# Side-chain replacements in a minibinder for a Micromonas peptidyl-prolyl cis-trans isomerase

The target is a peptidyl-prolyl cis-trans isomerase from Micromonas.

Target sequence: MHMRGYMEKSGREFCEMEILIDEEEGAGDDDEEDDGKAKASARSEGKLVFELFTDVAPKTCENFKAFVLGGDERVGGRGYEGTPVSRTVRDGWIQAGDVMNKWGSGKISVYGETFPDEVLKVRHDKVGILSMVRMEKRDRNGCQFFVAQCPLPFLDGQRVAFGRLIDGWRVMKVLNKLDAYHTYRPRRGVTIGKCAMITAPGPAEVQKEE

Starting binder sequence: MKSKRKLNKKEEQLLEIAYKVARSDDIEKAKKLLKKAKKIAKKAGTDVAKRLARQVEVNLEHPIYMMKR

All structures and changes in binding described here are computed predictions, not laboratory measurements.

## Helix 3

Round 1 makes the replacement Gln55Asn in the binder's third helix, where the glutamine rests against the target's Phe154. The predicted effect is strongly positive, and the variant becomes the best design so far. Asn55 donates a hydrogen bond to the backbone of the target's Asp91 and packs against its Trp93, Leu152 and Phe154. The binder's Leu15 also gains contact with target Pro153, and its Leu52 and Val56 with Phe154, while its Ala18 largely loses contact with that ring. Asparagine carries the same amide on a chain one carbon shorter, which probably suits the distance to the Asp91 backbone and lets the helix sit closer.

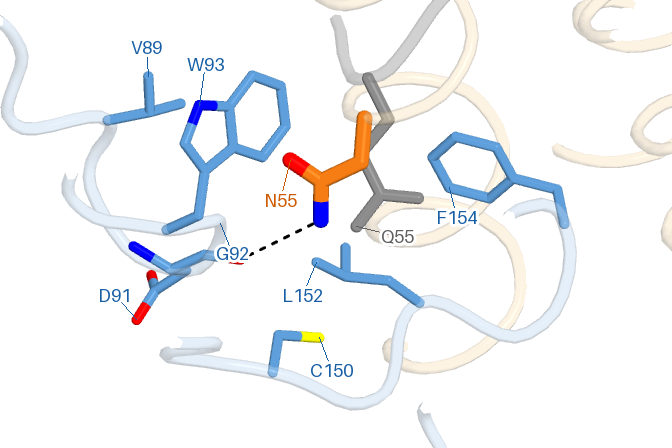
Gln55Asn near target Asp91, Trp93, Leu152 and Phe154, with the old side chain in gray, the new one in orange and the target's residues in blue. The close-ups each come from a single predicted structure, whose polar contacts are dashed; a bond that most other predictions lack is treated as absent in the text.

Round 2 tests Arg54Leu at the neighboring binder position, whose arginine forms a hydrogen bond with the backbone of target Arg90. The replacement is predicted to weaken binding greatly. Leu54 makes no lasting contact with the target. Its hydrocarbon side chain cannot donate a hydrogen bond, and it appears to find no nonpolar surface in compensation.

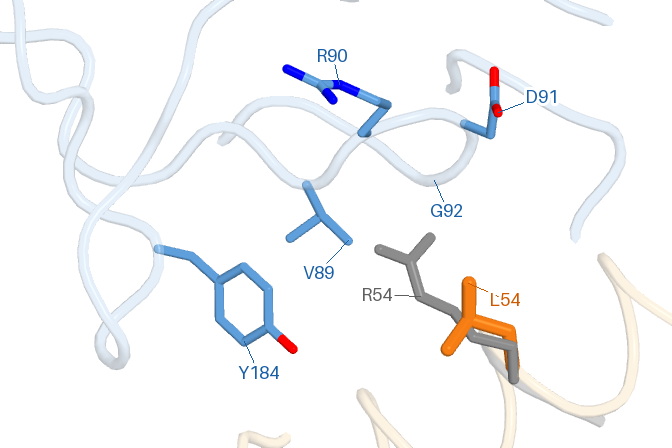
Arg54Leu beside target Val89, Arg90, Asp91 and Tyr184.

## The loops and the end of helix 1

In round 3, Asp25Trp alters the binder loop after helix 1, where the aspartate lies just within reach of target Arg138. This is predicted to be very damaging. Trp25 only grazes target Lys137, and the backbone of the binder's distant Pro63 loses its hydrogen bond to target Arg87. A negative charge probably suits these two basic residues, Lys137 and Arg138, better than a bulky ring does, even when direct contact is slight.

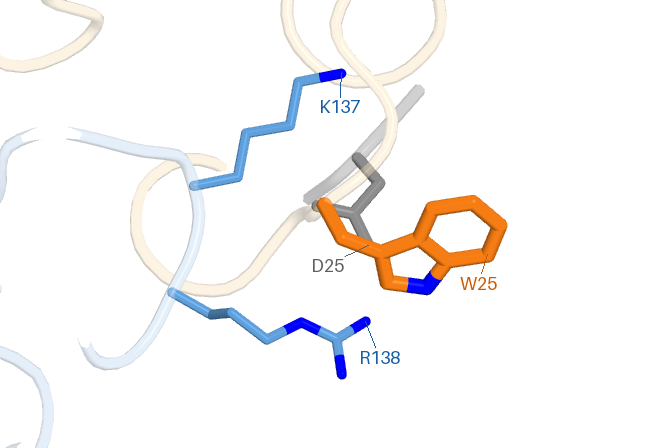
Asp25Trp with target Lys137 and Arg138.

Round 4 introduces Lys68Leu near the binder's C-terminus, at a lysine with no persistent target contact. The predicted effect is strongly negative, and the variant cannot be placed reliably on the target. The contacts do not explain this result.

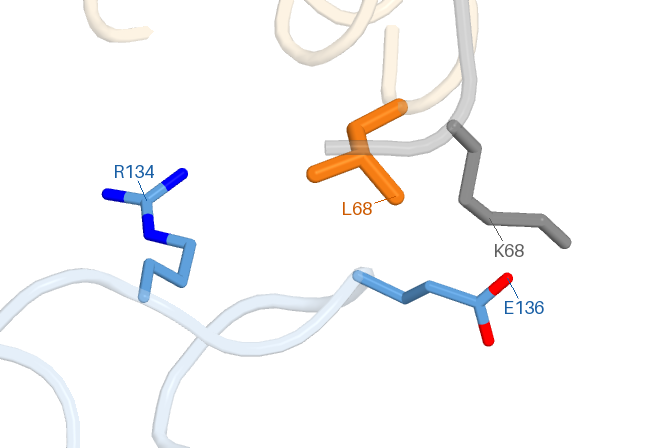
Lys68Leu near target Arg134 and Glu136, with the variant laid onto the earlier design's pose.

Ala22Leu, in round 5, enlarges a residue of the binder's helix 1 that lightly touches target Phe154 and Gln158. Binding is predicted to weaken sharply. Leu22 does pack against Phe154, and the binder's Asn59 gains a hydrogen bond to target Arg159. However, the binder's Pro63 loses its bond to target Arg87, and its Ile64 leaves target Trp93 and Phe146. The extra bulk may act as a wedge, improving one local contact while unseating the C-terminal loop.

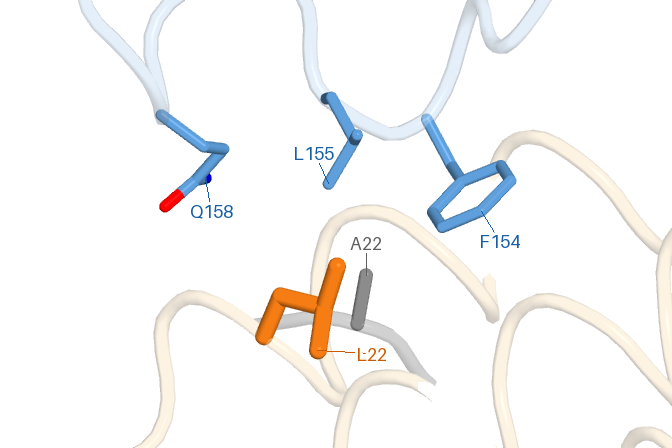
Ala22Leu beside target Phe154, Leu155 and Gln158.

## Helix 3 and the C-terminal loop

Round 6 examines His62Phe in the loop that follows the binder's helix 3. The histidine lies against target Tyr184, and its backbone accepts a hydrogen bond from target Arg87. The replacement is predicted to be highly damaging. The binder shifts, and Phe62 packs against target Arg87, Trp93 and Gln95 instead. As in round 5, the Asn59 bond appears while the same contacts of Pro63 and Ile64 disappear. The more hydrophobic ring seems to seek out the surface around Trp93, displacing the binder's own Ile64.

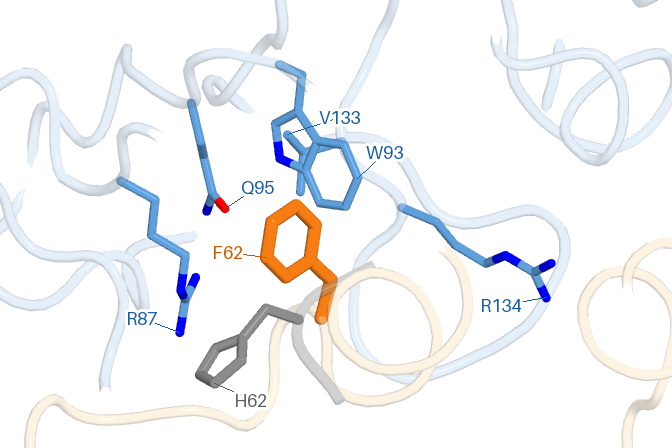
His62Phe with target Arg87, Trp93 and Gln95, with the old binder laid onto the new pose.

Round 7 returns to the binder arginine that bonds to the backbone of target Arg90, this time with Arg54Val. A large weakening of binding is predicted. Like leucine, valine keeps no regular contact with the target. Two nonpolar side chains of different size fare alike, which suggests that the position needs arginine's reach and its ability to donate hydrogen bonds.

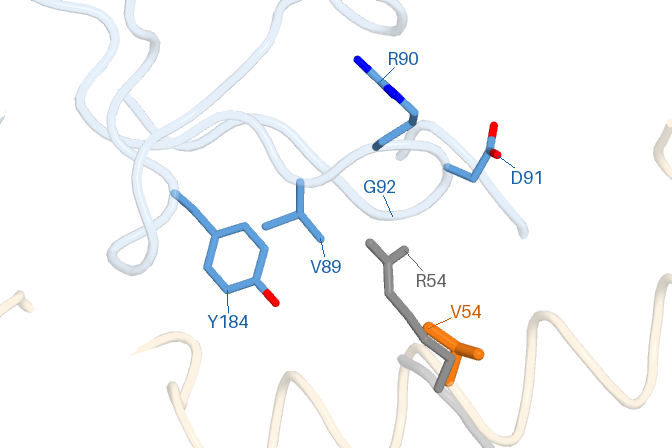
Arg54Val beside target Val89, Arg90, Asp91 and Tyr184.

In round 8, His62Gln puts a flexible amide in place of the binder ring that lies on target Tyr184. The predicted effect is negative, though less so than with phenylalanine. Gln62 only brushes target Trp93, and the backbone bond to target Arg87 is gone. The binder's Asn59 again bonds to target Arg159, but Pro63, Ile64 and Met67 lose their respective contacts with target Arg87, Phe146 and Gly104. Since neither an aromatic ring nor a polar group alone substitutes for it, histidine may hold the loop in place by combining the two.

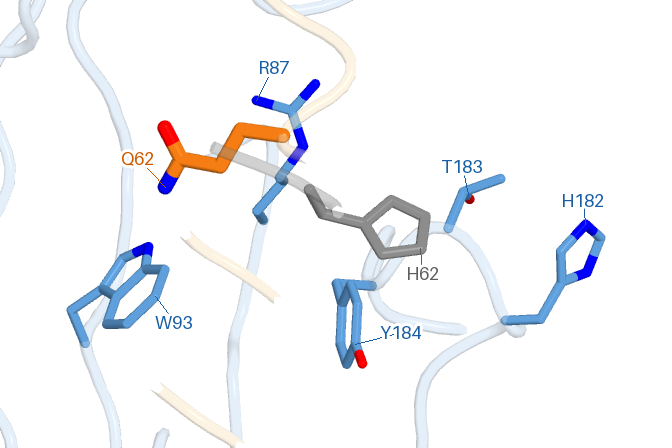
His62Gln with target Arg87, Trp93, His182 and Tyr184.

Round 9 removes a hydroxyl group through Tyr65Phe, at a binder loop residue that lies against target Arg134 and Glu136. The replacement is predicted to be tolerated, but it brings no clear gain and is not carried forward. Phe65 retains only a glancing contact with Glu136, while the binder's His62 gains a hydrogen bond to the backbone of target His182. Either the tyrosine's packing contributes little or the new bond offsets its loss.

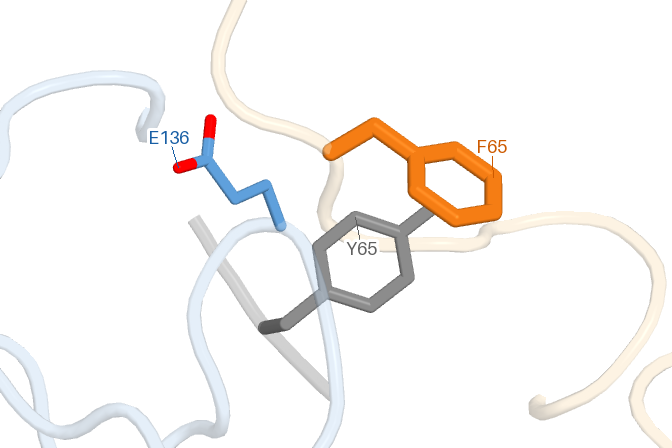
Tyr65Phe near target Glu136, with the old binder laid onto the new pose.

Round 10 tests Asn55Arg at the binder residue that bonds to the backbone of target Asp91 and nestles among target Trp93, Leu152 and Phe154. Binding is predicted to weaken markedly, and no dependable binding position emerges. A long, charged side chain is probably hard to fit into this close, largely nonpolar space. That reading agrees with the predicted preference for asparagine over the longer glutamine.

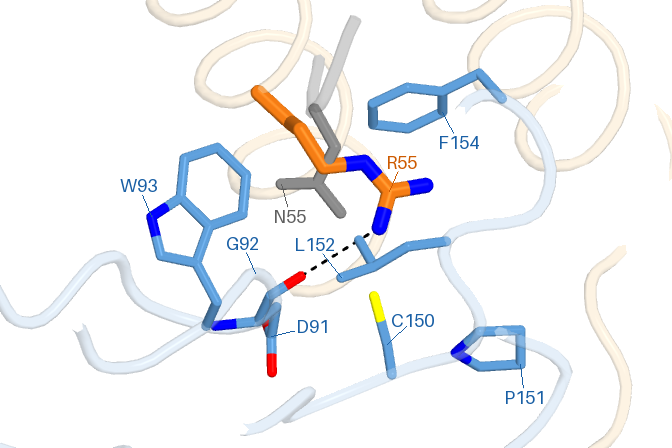
Asn55Arg among target Asp91, Trp93, Leu152 and Phe154.

## Contacts around target Phe154 and Arg134

In round 11, Ala18Ser adds a hydroxyl to a residue of the binder's helix 1 that sits at the edge of target Phe154. This is predicted to be damaging. Ser18 makes the same faint contact, so the interface offers no direct explanation. Serine is more polar than alanine and less favorable in a helix, and either property could contribute.

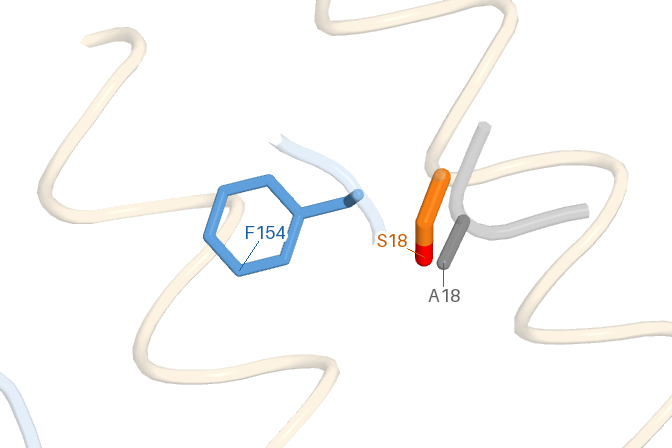
Ala18Ser next to target Phe154.

Round 12 applies Tyr65Asp to the binder tyrosine that rests on target Arg134 and Glu136. The replacement is predicted to be advantageous, and this variant, which retains Asn55, becomes the best design so far. Asp65 stays against Arg134 and forms salt bridges with both that residue and target Arg159. Together with the neutral result for phenylalanine, this suggests that an aromatic ring offers little here, whereas a carboxylate complements the two positive charges.

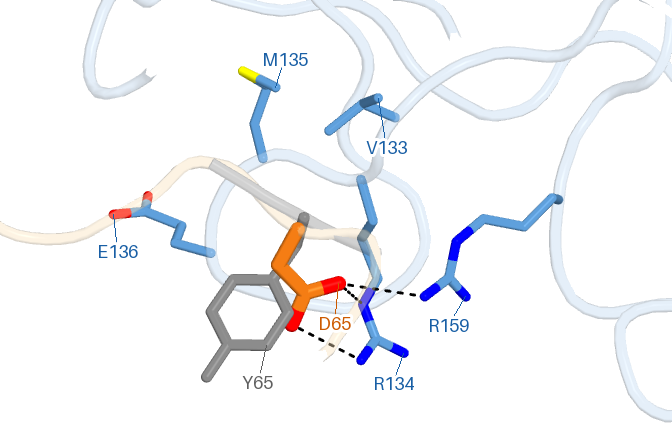
Tyr65Asp with target Arg134, Glu136 and Arg159.

Round 13 introduces Ala22Pro in the binder's helix 1, where the alanine now packs against target Phe154. The predicted effect is strongly negative, and the model yields no trustworthy arrangement of the complex. Proline lacks the backbone amide hydrogen that a helix uses, so it may distort this turn. With leucine also faring poorly, the position seems to need a residue that is both small and compatible with a helix.

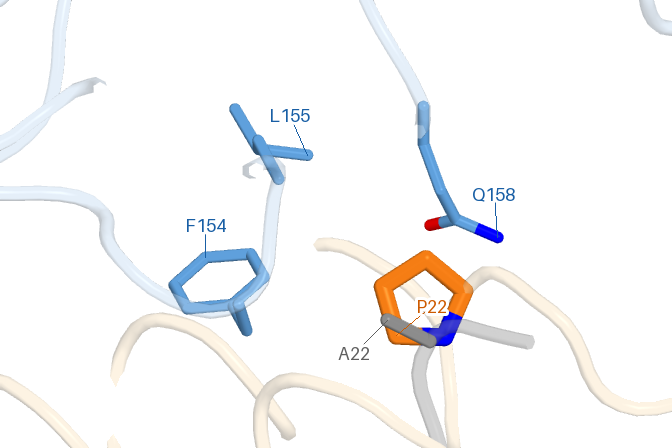
Ala22Pro near target Phe154, Leu155 and Gln158, with the variant laid onto the earlier design's pose.

Asn59Gln, in round 14, lengthens a side chain of the binder's helix 3 that touches target Phe154. It is predicted to weaken binding. Gln59 still contacts Phe154, and the backbone of the binder's Asp65 even gains a hydrogen bond to target Gln95, so the contacts do not account for the decline. As at position 55, the shorter amide may simply fit better beside the ring.

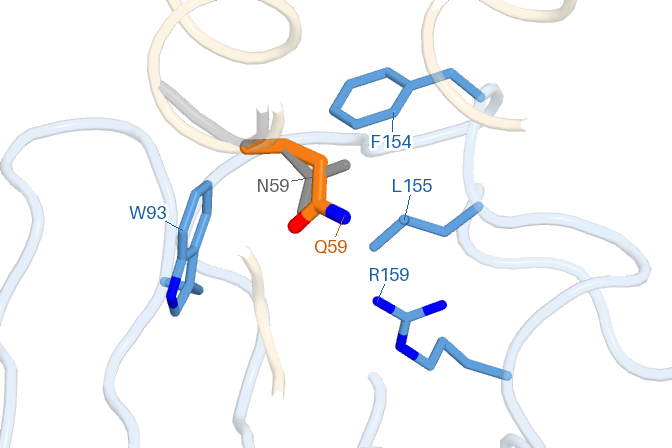
Asn59Gln with target Trp93, Phe154, Leu155 and Arg159.

## The binder's N-terminal half

Round 15 tests Arg23Lys in the binder's helix 1. The arginine packs against target Gln158 and donates a hydrogen bond to the backbone of target Asp156, while its own backbone bonds to target Arg138. The predicted effect is neutral, and arginine is retained. Lys23 loses the Asp156 bond but keeps the other two contacts. That bond therefore seems dispensable, at least when the side chain remains long and positively charged.

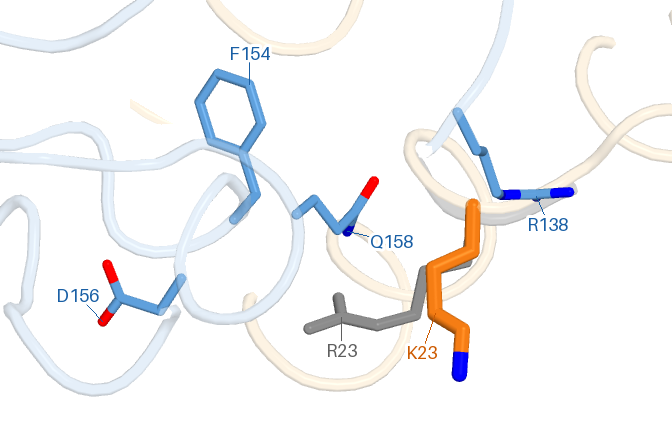
Arg23Lys with target Arg138, Asp156 and Gln158.

In round 16, Lys2Ala shortens a residue at the binder's N-terminus that has no sustained contact with the target. Predicted binding is essentially unchanged, and the replacement is not adopted. Ala2 also stays clear of the target, as is consistent with a position outside the interface.

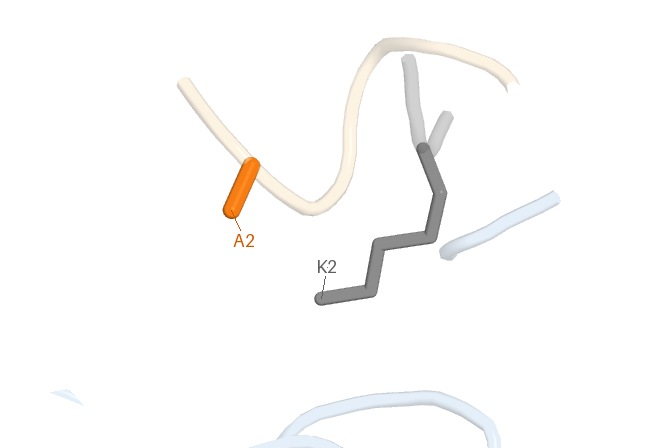
Lys2Ala, with the old binder laid onto the new pose and no target residue close enough to be drawn.

## The resulting design

The best design overall carries Gln55Asn and Tyr65Asp. It is predicted to bind far more strongly than the starting binder, and its interface is modelled with confidence.

Final binder sequence: MKSKRKLNKKEEQLLEIAYKVARSDDIEKAKKLLKKAKKIAKKAGTDVAKRLARNVEVNLEHPIDMMKR

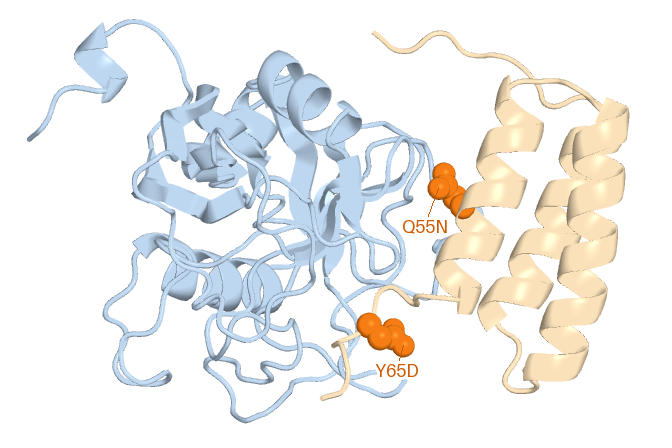
The whole final complex, with the target in pale blue, the binder in pale orange and the side chains that differ from the start as orange spheres.

## What the predictions favor for this target

The predictions favor a close fit around the target's Pro153 and Phe154, which the binder covers with Leu15, Tyr19, Ala22, Leu52, Asn55, Val56 and Asn59. Compact side chains do best among those tested: alanine at binder positions 18 and 22, and asparagine at 55 and 59. Asn55 is especially valuable, apparently because it combines tight packing with a bond to the backbone of target Asp91. Beside it, binder position 54 favors arginine, which reaches the backbone of target Arg90.

The binder's C-terminal loop carries the other main part of the modelled interface. His62 lies on target Tyr184, the backbones of His62 and Pro63 bond to target Arg87, and Ile64 packs against target Trp93, Gln95 and Phe146. The binder's Met66 and Met67 extend this contact through backbone bonds to target Arg134 and Gly104. Acidic side chains are favored opposite the target's arginines, with Asp65 facing Arg134 and Arg159, and Asp25 facing Arg138. Binder position 23 accepts either arginine or lysine.

The predictions argue against longer side chains at binder positions 22, 55 and 59, proline at 22, serine at 18, and phenylalanine or glutamine at 62. They also disfavor hydrophobic replacements for the binder's Asp25, Arg54 and Lys68, although Lys68 makes no steady contact itself. A new local contact is not enough to improve predicted binding, particularly when the binder's Pro63 and Ile64 lose their hold on the target.